Scientist: The target is an MmcQ/YjbR family DNA-binding protein from Bacteroidales: MDLMDCRDYILSLPEVEESQSFDDEVVVYKIGGKWFAVVIFSRGGYLAVKCNPDRAIILRDRYSAITPAWHFNKRHWNDLLVAQLPDEVVKREIRHSYFCVVKKGVVPKSRRCELLVLASEAGIVDDAELFY

The starting design is an antibody Fv: VH: EVQLVESGGGLVKPGGSLRLSCAASGFDALLSRMHWVRQAPGKGLEWVSSIKVLLNIPYYADSVKGRFTISRDNSGNSLFLQMNSLRVEDTAVYYCARSVAMRVGGRKSLVIDNWGQGTLVTVSS VL: QSVLTQTPSASGTPGQRVTISCSGSRSNFGRLDIYWFQQFPGAAPQLLIYRNDERLSGVPARFSGSKSDTSASLAISGLRSEDEAHYYCAAFDKSRNAEVFGGGTKVTVL

Predicted structure:
Amino acid sequence: MDLMDCRDYILSLPEVEESQSFDDEVVVYKIGGKWFAVVIFSRGGYLAVKCNPDRAIILRDRYSAITPAWHFNKRHWNDLLVAQLPDEVVKREIRHSYFCVVKKGVVPKSRRCELLVLASEAGIVDDAELFY
Amino acid sequence: EVQLVESGGGLVKPGGSLRLSCAASGFDALLSRMHWVRQAPGKGLEWVSSIKVLLNIPYYADSVKGRFTISRDNSGNSLFLQMNSLRVEDTAVYYCARSVAMRVGGRKSLVIDNWGQGTLVTVSS
Amino acid sequence: QSVLTQTPSASGTPGQRVTISCSGSRSNFGRLDIYWFQQFPGAAPQLLIYRNDERLSGVPARFSGSKSDTSASLAISGLRSEDEAHYYCAAFDKSRNAEVFGGGTKVTVL
């Protein structure tokens, strides 16, 4: 996948909002006002995503194209070099980040339940359970 | 509603230090270019410093390079100005400000659209 | 150094037209987008005009901006006592990543 393919997949998730920095250098994807995926174009083909800390360590050991995020909390965020990863790995980590944000209470509880239902109806699964 | 609130001003002796803070709300501060602008009593506006907040890339006026440091917290909602080796000519009201891109005719123009109310810094013996 | 030079003062009686000028170096000024601030005593500046001639929403039509390659102007037609303030031109200089302000013009209503 390239970053444009990633954008199309991210925007296919329920209720995702896209925002840009003042100079268009940064593109942010939000759910419930919270950031779950970020593109910084000067990084050159990286997508930053939120990740469970234990999962993040395992992924960095397994894939040389997955590294601690350069610009975000390195415990909770990974940088994905998306062109050097299997498409399903990229999509899985996008979904995982989405669910990390939805499930951790950053949205009202009723909104959280609504988003989980919409994701289920779209056939979108939280791979965190499958990973363990 | 965009709000910018400065604090940390006061009286300090020449050679001293102060740290100014700006609390930002009502917008995504991490996605913004933010500024410190000062105004000496009875004088005009003088640009001091700016930052690309997320990337943490600072810019400084020549008059303050090496003495002042602009920074932010991890959220980007707090902006700071560390002022060291203060001089009498640094006496001013210090404003926090933000820029937006305004698009007219398919071209963007970067403009300061919001200001805080300022905090007074007095450098005197 | 300042790249923007303003006349220090201008005055008029109510109902008159007052024009404030802003100029800079010929090599740089033409590529700048000029914006204008109004500042009342004891208050923060407020944006009036951006991109040379575009009024911010809510700014009265009696305020107008214009620009050439070497100068810019703010005109106040139908001058009112509430227009007595300092006016600053400004620009973002992309080549220097710096904000630039004019020295300001005090408008006095006689």

How does it sit?

Colleague: All the structures and binding verdicts here are computed, with none measured. Numbering is sequential along each chain, rather than by an antibody scheme.

The contacts come from the heavy chain. In CDR-H1, heavy D28 forms a salt bridge with target K30, and heavy L30 rests on target W35. Heavy L31 lies against target S21, V26, V28 and W35, with a backbone-to-backbone hydrogen bond to target F22. In CDR-H2, heavy L54 meets target V26, W35 and F72, and heavy L55 meets target I40 and H71.

Heavy R33, K52 and L110 gather around target F22, in a loop. Heavy K52 also pairs with target D23, while heavy K108 pairs with target D24 and hydrogen-bonds to the F22 backbone.

Scientist: What does heavy D28Y do to affinity?

Colleague: It sharply reduces predicted affinity. Tyrosine is bulky and lacks the charge that pairs with target K30, which may be the cause. The variant has no reliable pose, though, so its contacts are unknown. The starting design remains the parent, the best design so far.

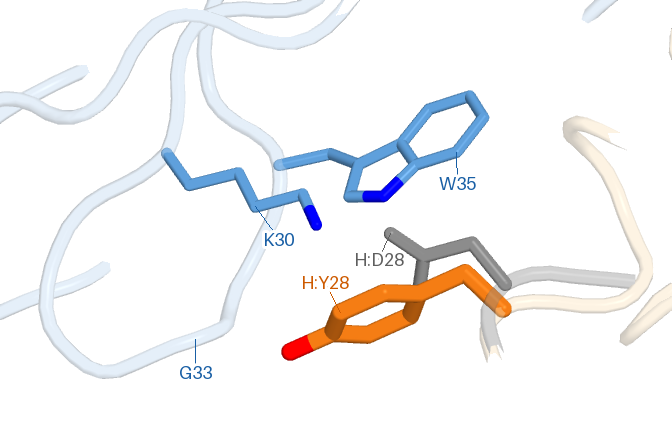
Heavy D28Y is laid onto the parent's pose near target K30, G33 and W35, with the old side chain gray, the new one orange and target residues blue. Dashes in these pictures mark polar contacts in a single prediction; the description keeps to bonds found in a majority of the models.

Scientist: Is heavy A101G a gain or a loss for binding?

Colleague: A predicted gain, and it becomes the parent. This CDR-H3 position only grazes target F22 with either residue. However, heavy K108 adds a hydrogen bond to the target S21 backbone and packs against target D24. Glycine may let the loop settle more closely.

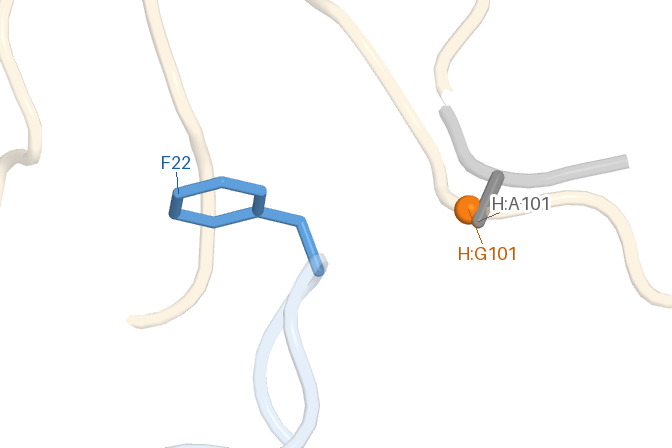
Heavy A101G is shown beside target F22.

Scientist: Does heavy L31F reduce affinity?

Colleague: Yes, predicted affinity falls steeply, so the parent stands. Leucine fits against target S21, V26, V28 and W35, whereas this variant cannot be placed with confidence. A rigid ring may be too large there.

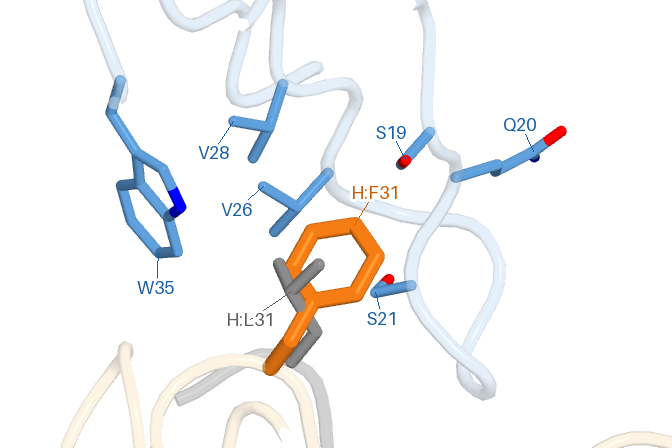
Heavy L31F is shown with target S21, V26, V28 and W35.

Scientist: Give me a call on heavy R33L: keep, cut, or indifferent?

Colleague: Keep; modelled binding improves, and it joins heavy A101G in the parent. Both residues lie against target F22, so the contacts alone don't explain the gain. Plausibly leucine offers the ring a nonpolar surface without the cost of partly burying a charge.

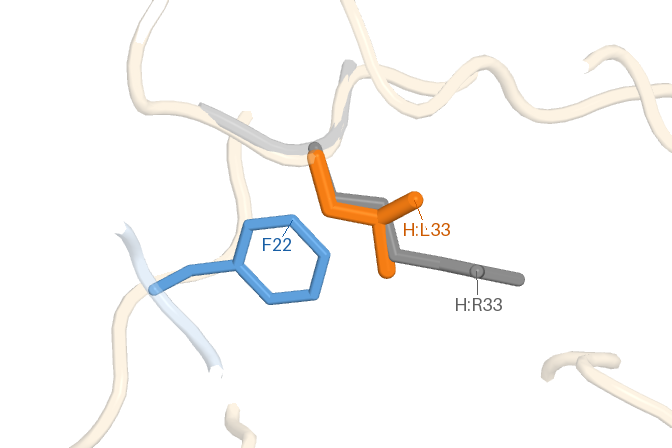
Heavy R33L is shown next to target F22.

Scientist: Is heavy L31R a gain-of-affinity substitution?

Colleague: No, it greatly reduces predicted affinity. Arginine keeps the backbone bond to target F22, reaches target S19 and hydrogen-bonds to the target Q20 backbone. But it gives up target V26 and V28 and brings positive charge near target K30. Lost packing and repulsion probably outweigh the additions.

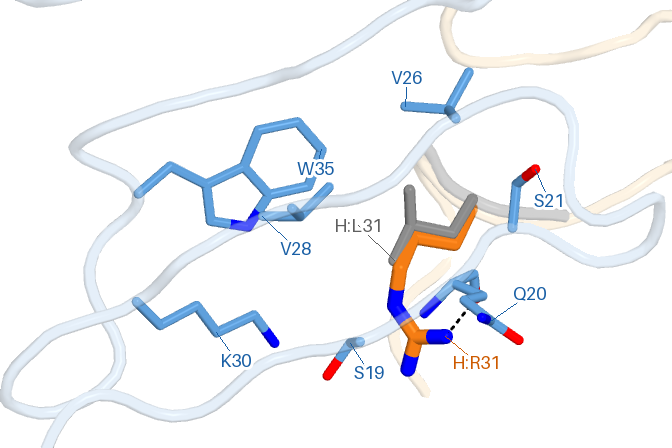
Heavy L31R is shown among target S19, Q20, V26, V28 and K30.

Scientist: What does heavy L31Q do to affinity?

Colleague: It reduces it in the prediction, so leucine stays. Glutamine retains target S21, V28 and W35 and the backbone bond, and adds a hydrogen bond to target S19, but loses target V26. A polar amide seems a poor trade for leucine on this largely hydrophobic patch.

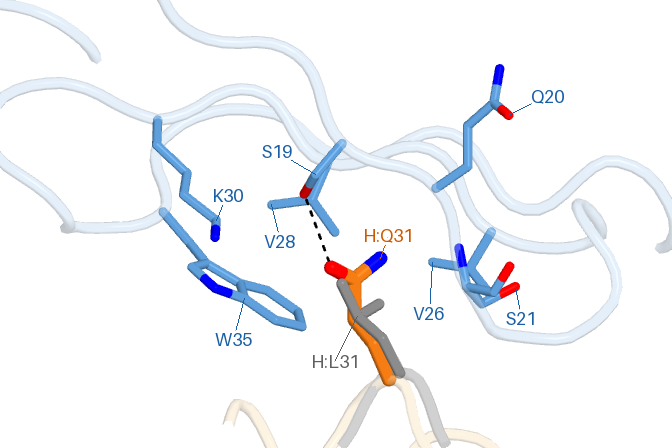
Heavy L31Q is shown with target S19, S21, V26, V28 and W35.

Scientist: Is heavy S32M a gain or a loss?

Colleague: Seemingly neither; predicted binding is about the same, and the parent keeps serine. Both side chains merely brush target F22, so methionine's extra nonpolar surface apparently finds little use at this CDR-H1 position.

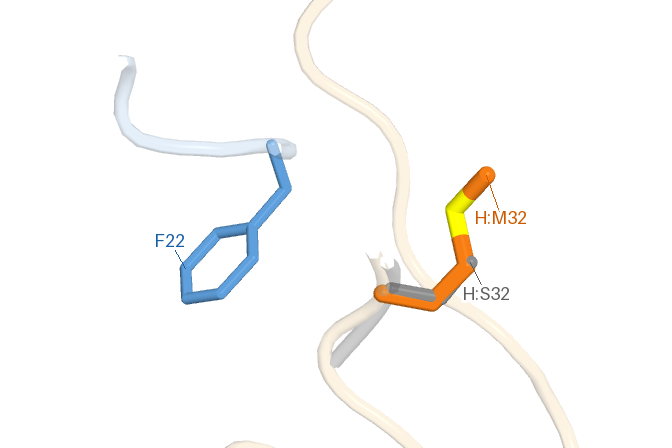
Heavy S32M is shown near target F22.

Scientist: Does heavy L31W reduce affinity?

Colleague: Yes, computed affinity drops a long way. Tryptophan trades target S21 and V26 for S19 and Q20. Elsewhere, heavy D28 loses its salt bridge to target K30, heavy L54 leaves target F72, and heavy L55 exchanges target H71 for V26. The large ring appears to displace its neighbours.

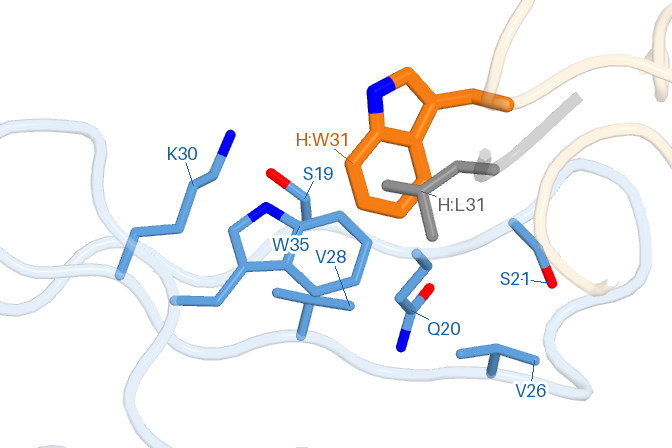
Heavy L31W is shown among target S19, Q20, V28, K30 and W35.

Scientist: What is your call on heavy L31F, now that the parent carries heavy R33L?

Colleague: Cut; predicted binding is far worse. This step does yield a pose, in which phenylalanine picks up target S19 and Q20 but loses V26 and W35. Heavy L55 gains target V26, yet heavy L54 loses target F72 and heavy K108 loses its bond to the target S21 backbone. That suggests a poor fit whose effects spread across the interface.

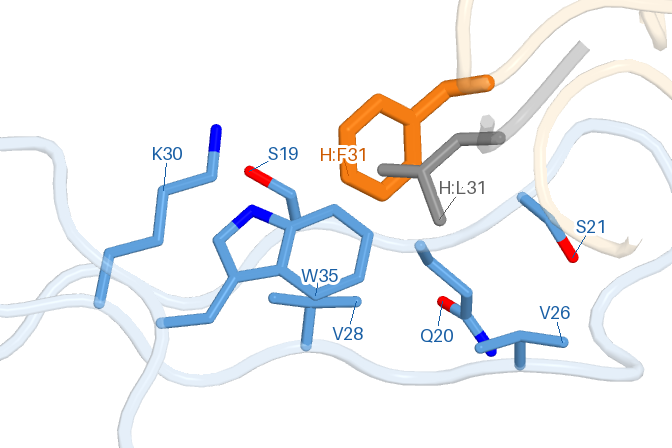
Heavy L31F is shown with target S19, Q20, S21, V26, V28 and W35.

Scientist: Is heavy D28E a gain-of-affinity substitution?

Colleague: Yes, predicted affinity improves, and it enters the parent alongside heavy A101G and R33L. Glutamate preserves the salt bridge with target K30 and adds a hydrogen bond to target W35. Its extra methylene probably lets the carboxylate reach both partners.

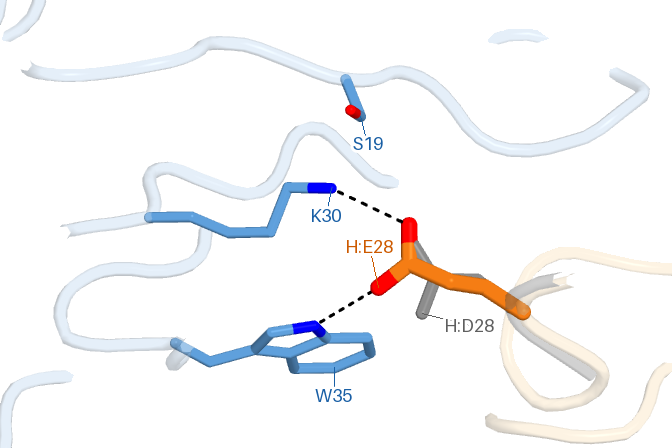
Heavy D28E is shown beside target S19, K30 and W35.

Scientist: What does heavy L54T do to affinity?

Colleague: It lowers expected affinity and is dropped. Threonine still touches target V26, W35 and F72, and heavy L55 gains target V26, so no lost partner accounts for the result. A smaller, more polar side chain may simply cover that hydrophobic surface less well.

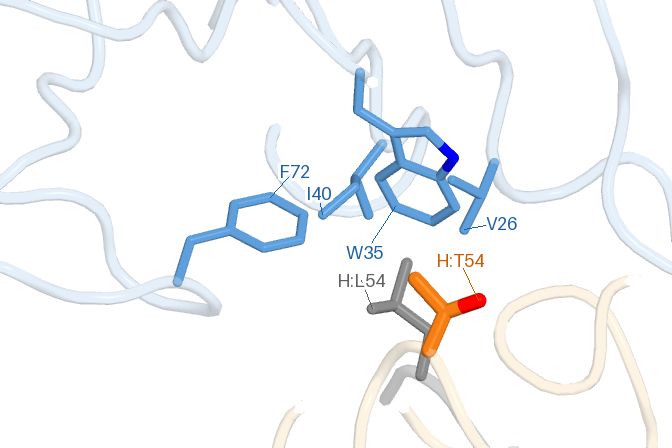
Heavy L54T is shown with target V26, W35, I40 and F72.

Scientist: With heavy E28 in place, is heavy L31W a gain or a loss?

Colleague: A large predicted loss. In this parent, heavy L31 lies against target S21, V28 and W35, and tryptophan swaps S21 for S19 and Q20. Although heavy L55 gains target V26, heavy E28 loses its bonds to both target K30 and W35, and heavy L54 loses target F72. The longer acid apparently cannot make room for the ring.

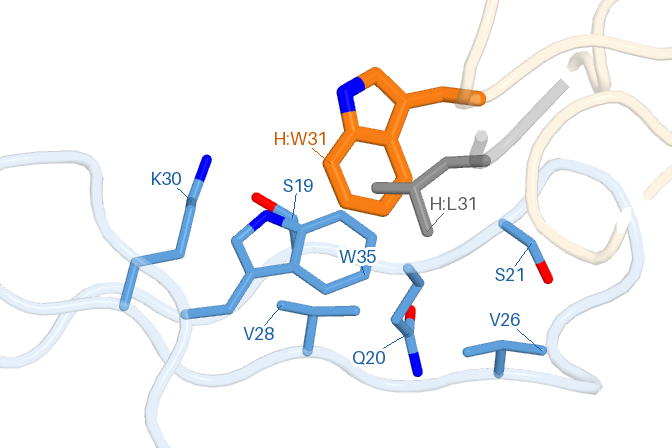
Heavy L31W is shown near target S19, Q20, S21, V28, K30 and W35.

Scientist: Does heavy L33S reduce affinity?

Colleague: Yes, modelled affinity decreases, so leucine stays. Serine still contacts target F22 but presumably covers less of the ring. Since leucine also beats arginine here, the position seems to prefer a substantial nonpolar side chain.

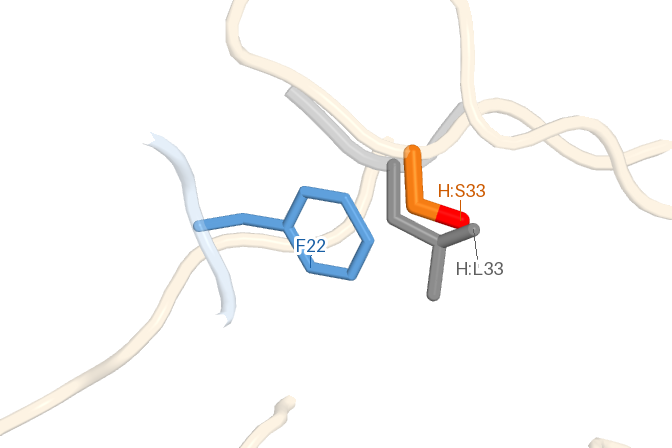
Heavy L33S is shown beside target F22.

Scientist: Keep, cut, or indifferent on heavy L54Y?

Colleague: Cut; predicted binding worsens greatly. Tyrosine retains target V26, W35 and F72 and even reaches V38 and I40, so the contacts give no clear reason. It may crowd the site or bury its hydroxyl without a partner. Touching more residues need not mean fitting better.

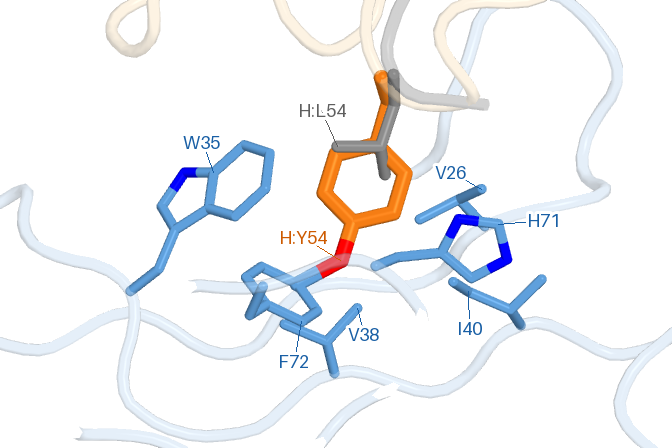
Heavy L54Y is shown among target V26, W35, V38, I40 and F72.

Scientist: Is heavy L31Q a gain-of-affinity substitution on the parent with heavy E28?

Colleague: No, it reduces predicted affinity. Glutamine keeps leucine's partners and adds hydrogen bonds to target S19 and the V26 backbone, while heavy E28 gains packing against target W35. Those additions probably fail to repay the cost of stripping water from the amide.

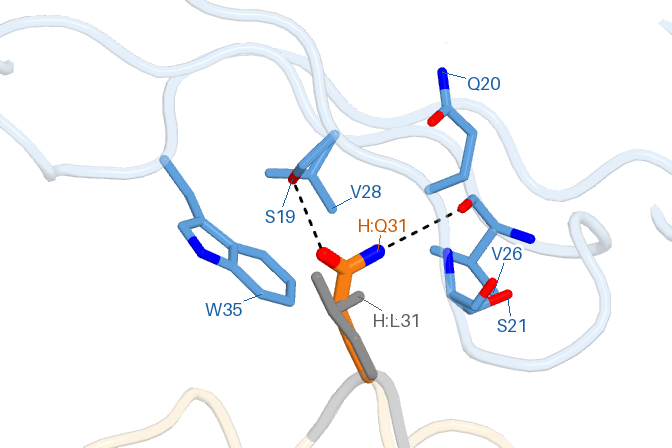
Heavy L31Q is shown near target S19, S21, V26, V28 and W35.

Scientist: Which design is best overall?

Colleague: The one carrying heavy D28E, R33L and A101G, with the light chain unchanged: VH: EVQLVESGGGLVKPGGSLRLSCAASGFEALLSLMHWVRQAPGKGLEWVSSIKVLLNIPYYADSVKGRFTISRDNSGNSLFLQMNSLRVEDTAVYYCARSVGMRVGGRKSLVIDNWGQGTLVTVSS VL: QSVLTQTPSASGTPGQRVTISCSGSRSNFGRLDIYWFQQFPGAAPQLLIYRNDERLSGVPARFSGSKSDTSASLAISGLRSEDEAHYYCAAFDKSRNAEVFGGGTKVTVL

It is predicted to bind far better than the start, with a confidently modelled interface. It also shows a salt bridge from heavy R103 to target D24, which cannot be assigned to a particular substitution.

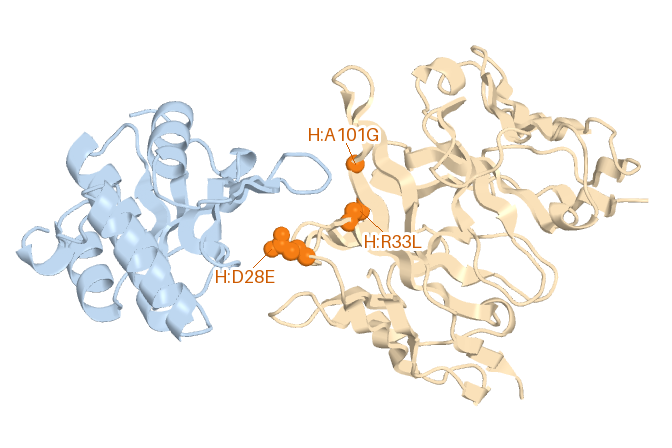
The whole final complex is shown with the target pale blue, the binder pale orange and the side chains that differ from the start as orange spheres.

Scientist: What does this target want from a binder?

Colleague: The predictions favor medium-sized aliphatic side chains on the hydrophobic surface around target V26, V28, W35 and F72. Leucine beats every alternative tried at heavy 31 and 54. It is also the best tried at heavy 33, against target F22. Heavy L30, L55 and L110 add packing, though no step tests them.

Around that core, the modelled interface pairs opposite charges. Glutamate at heavy 28 reaches target K30 and also bonds to W35, while heavy K52, R103 and K108 face target D23 and D24. Glycine is favored at heavy 101, perhaps because it helps position heavy K108.

The predictions argue against aromatic rings at heavy 28, 31 and 54, arginine at heavy 31 near target K30, and polar replacements for the leucines at heavy 31, 33 and 54, even when a replacement brings new hydrogen bonds.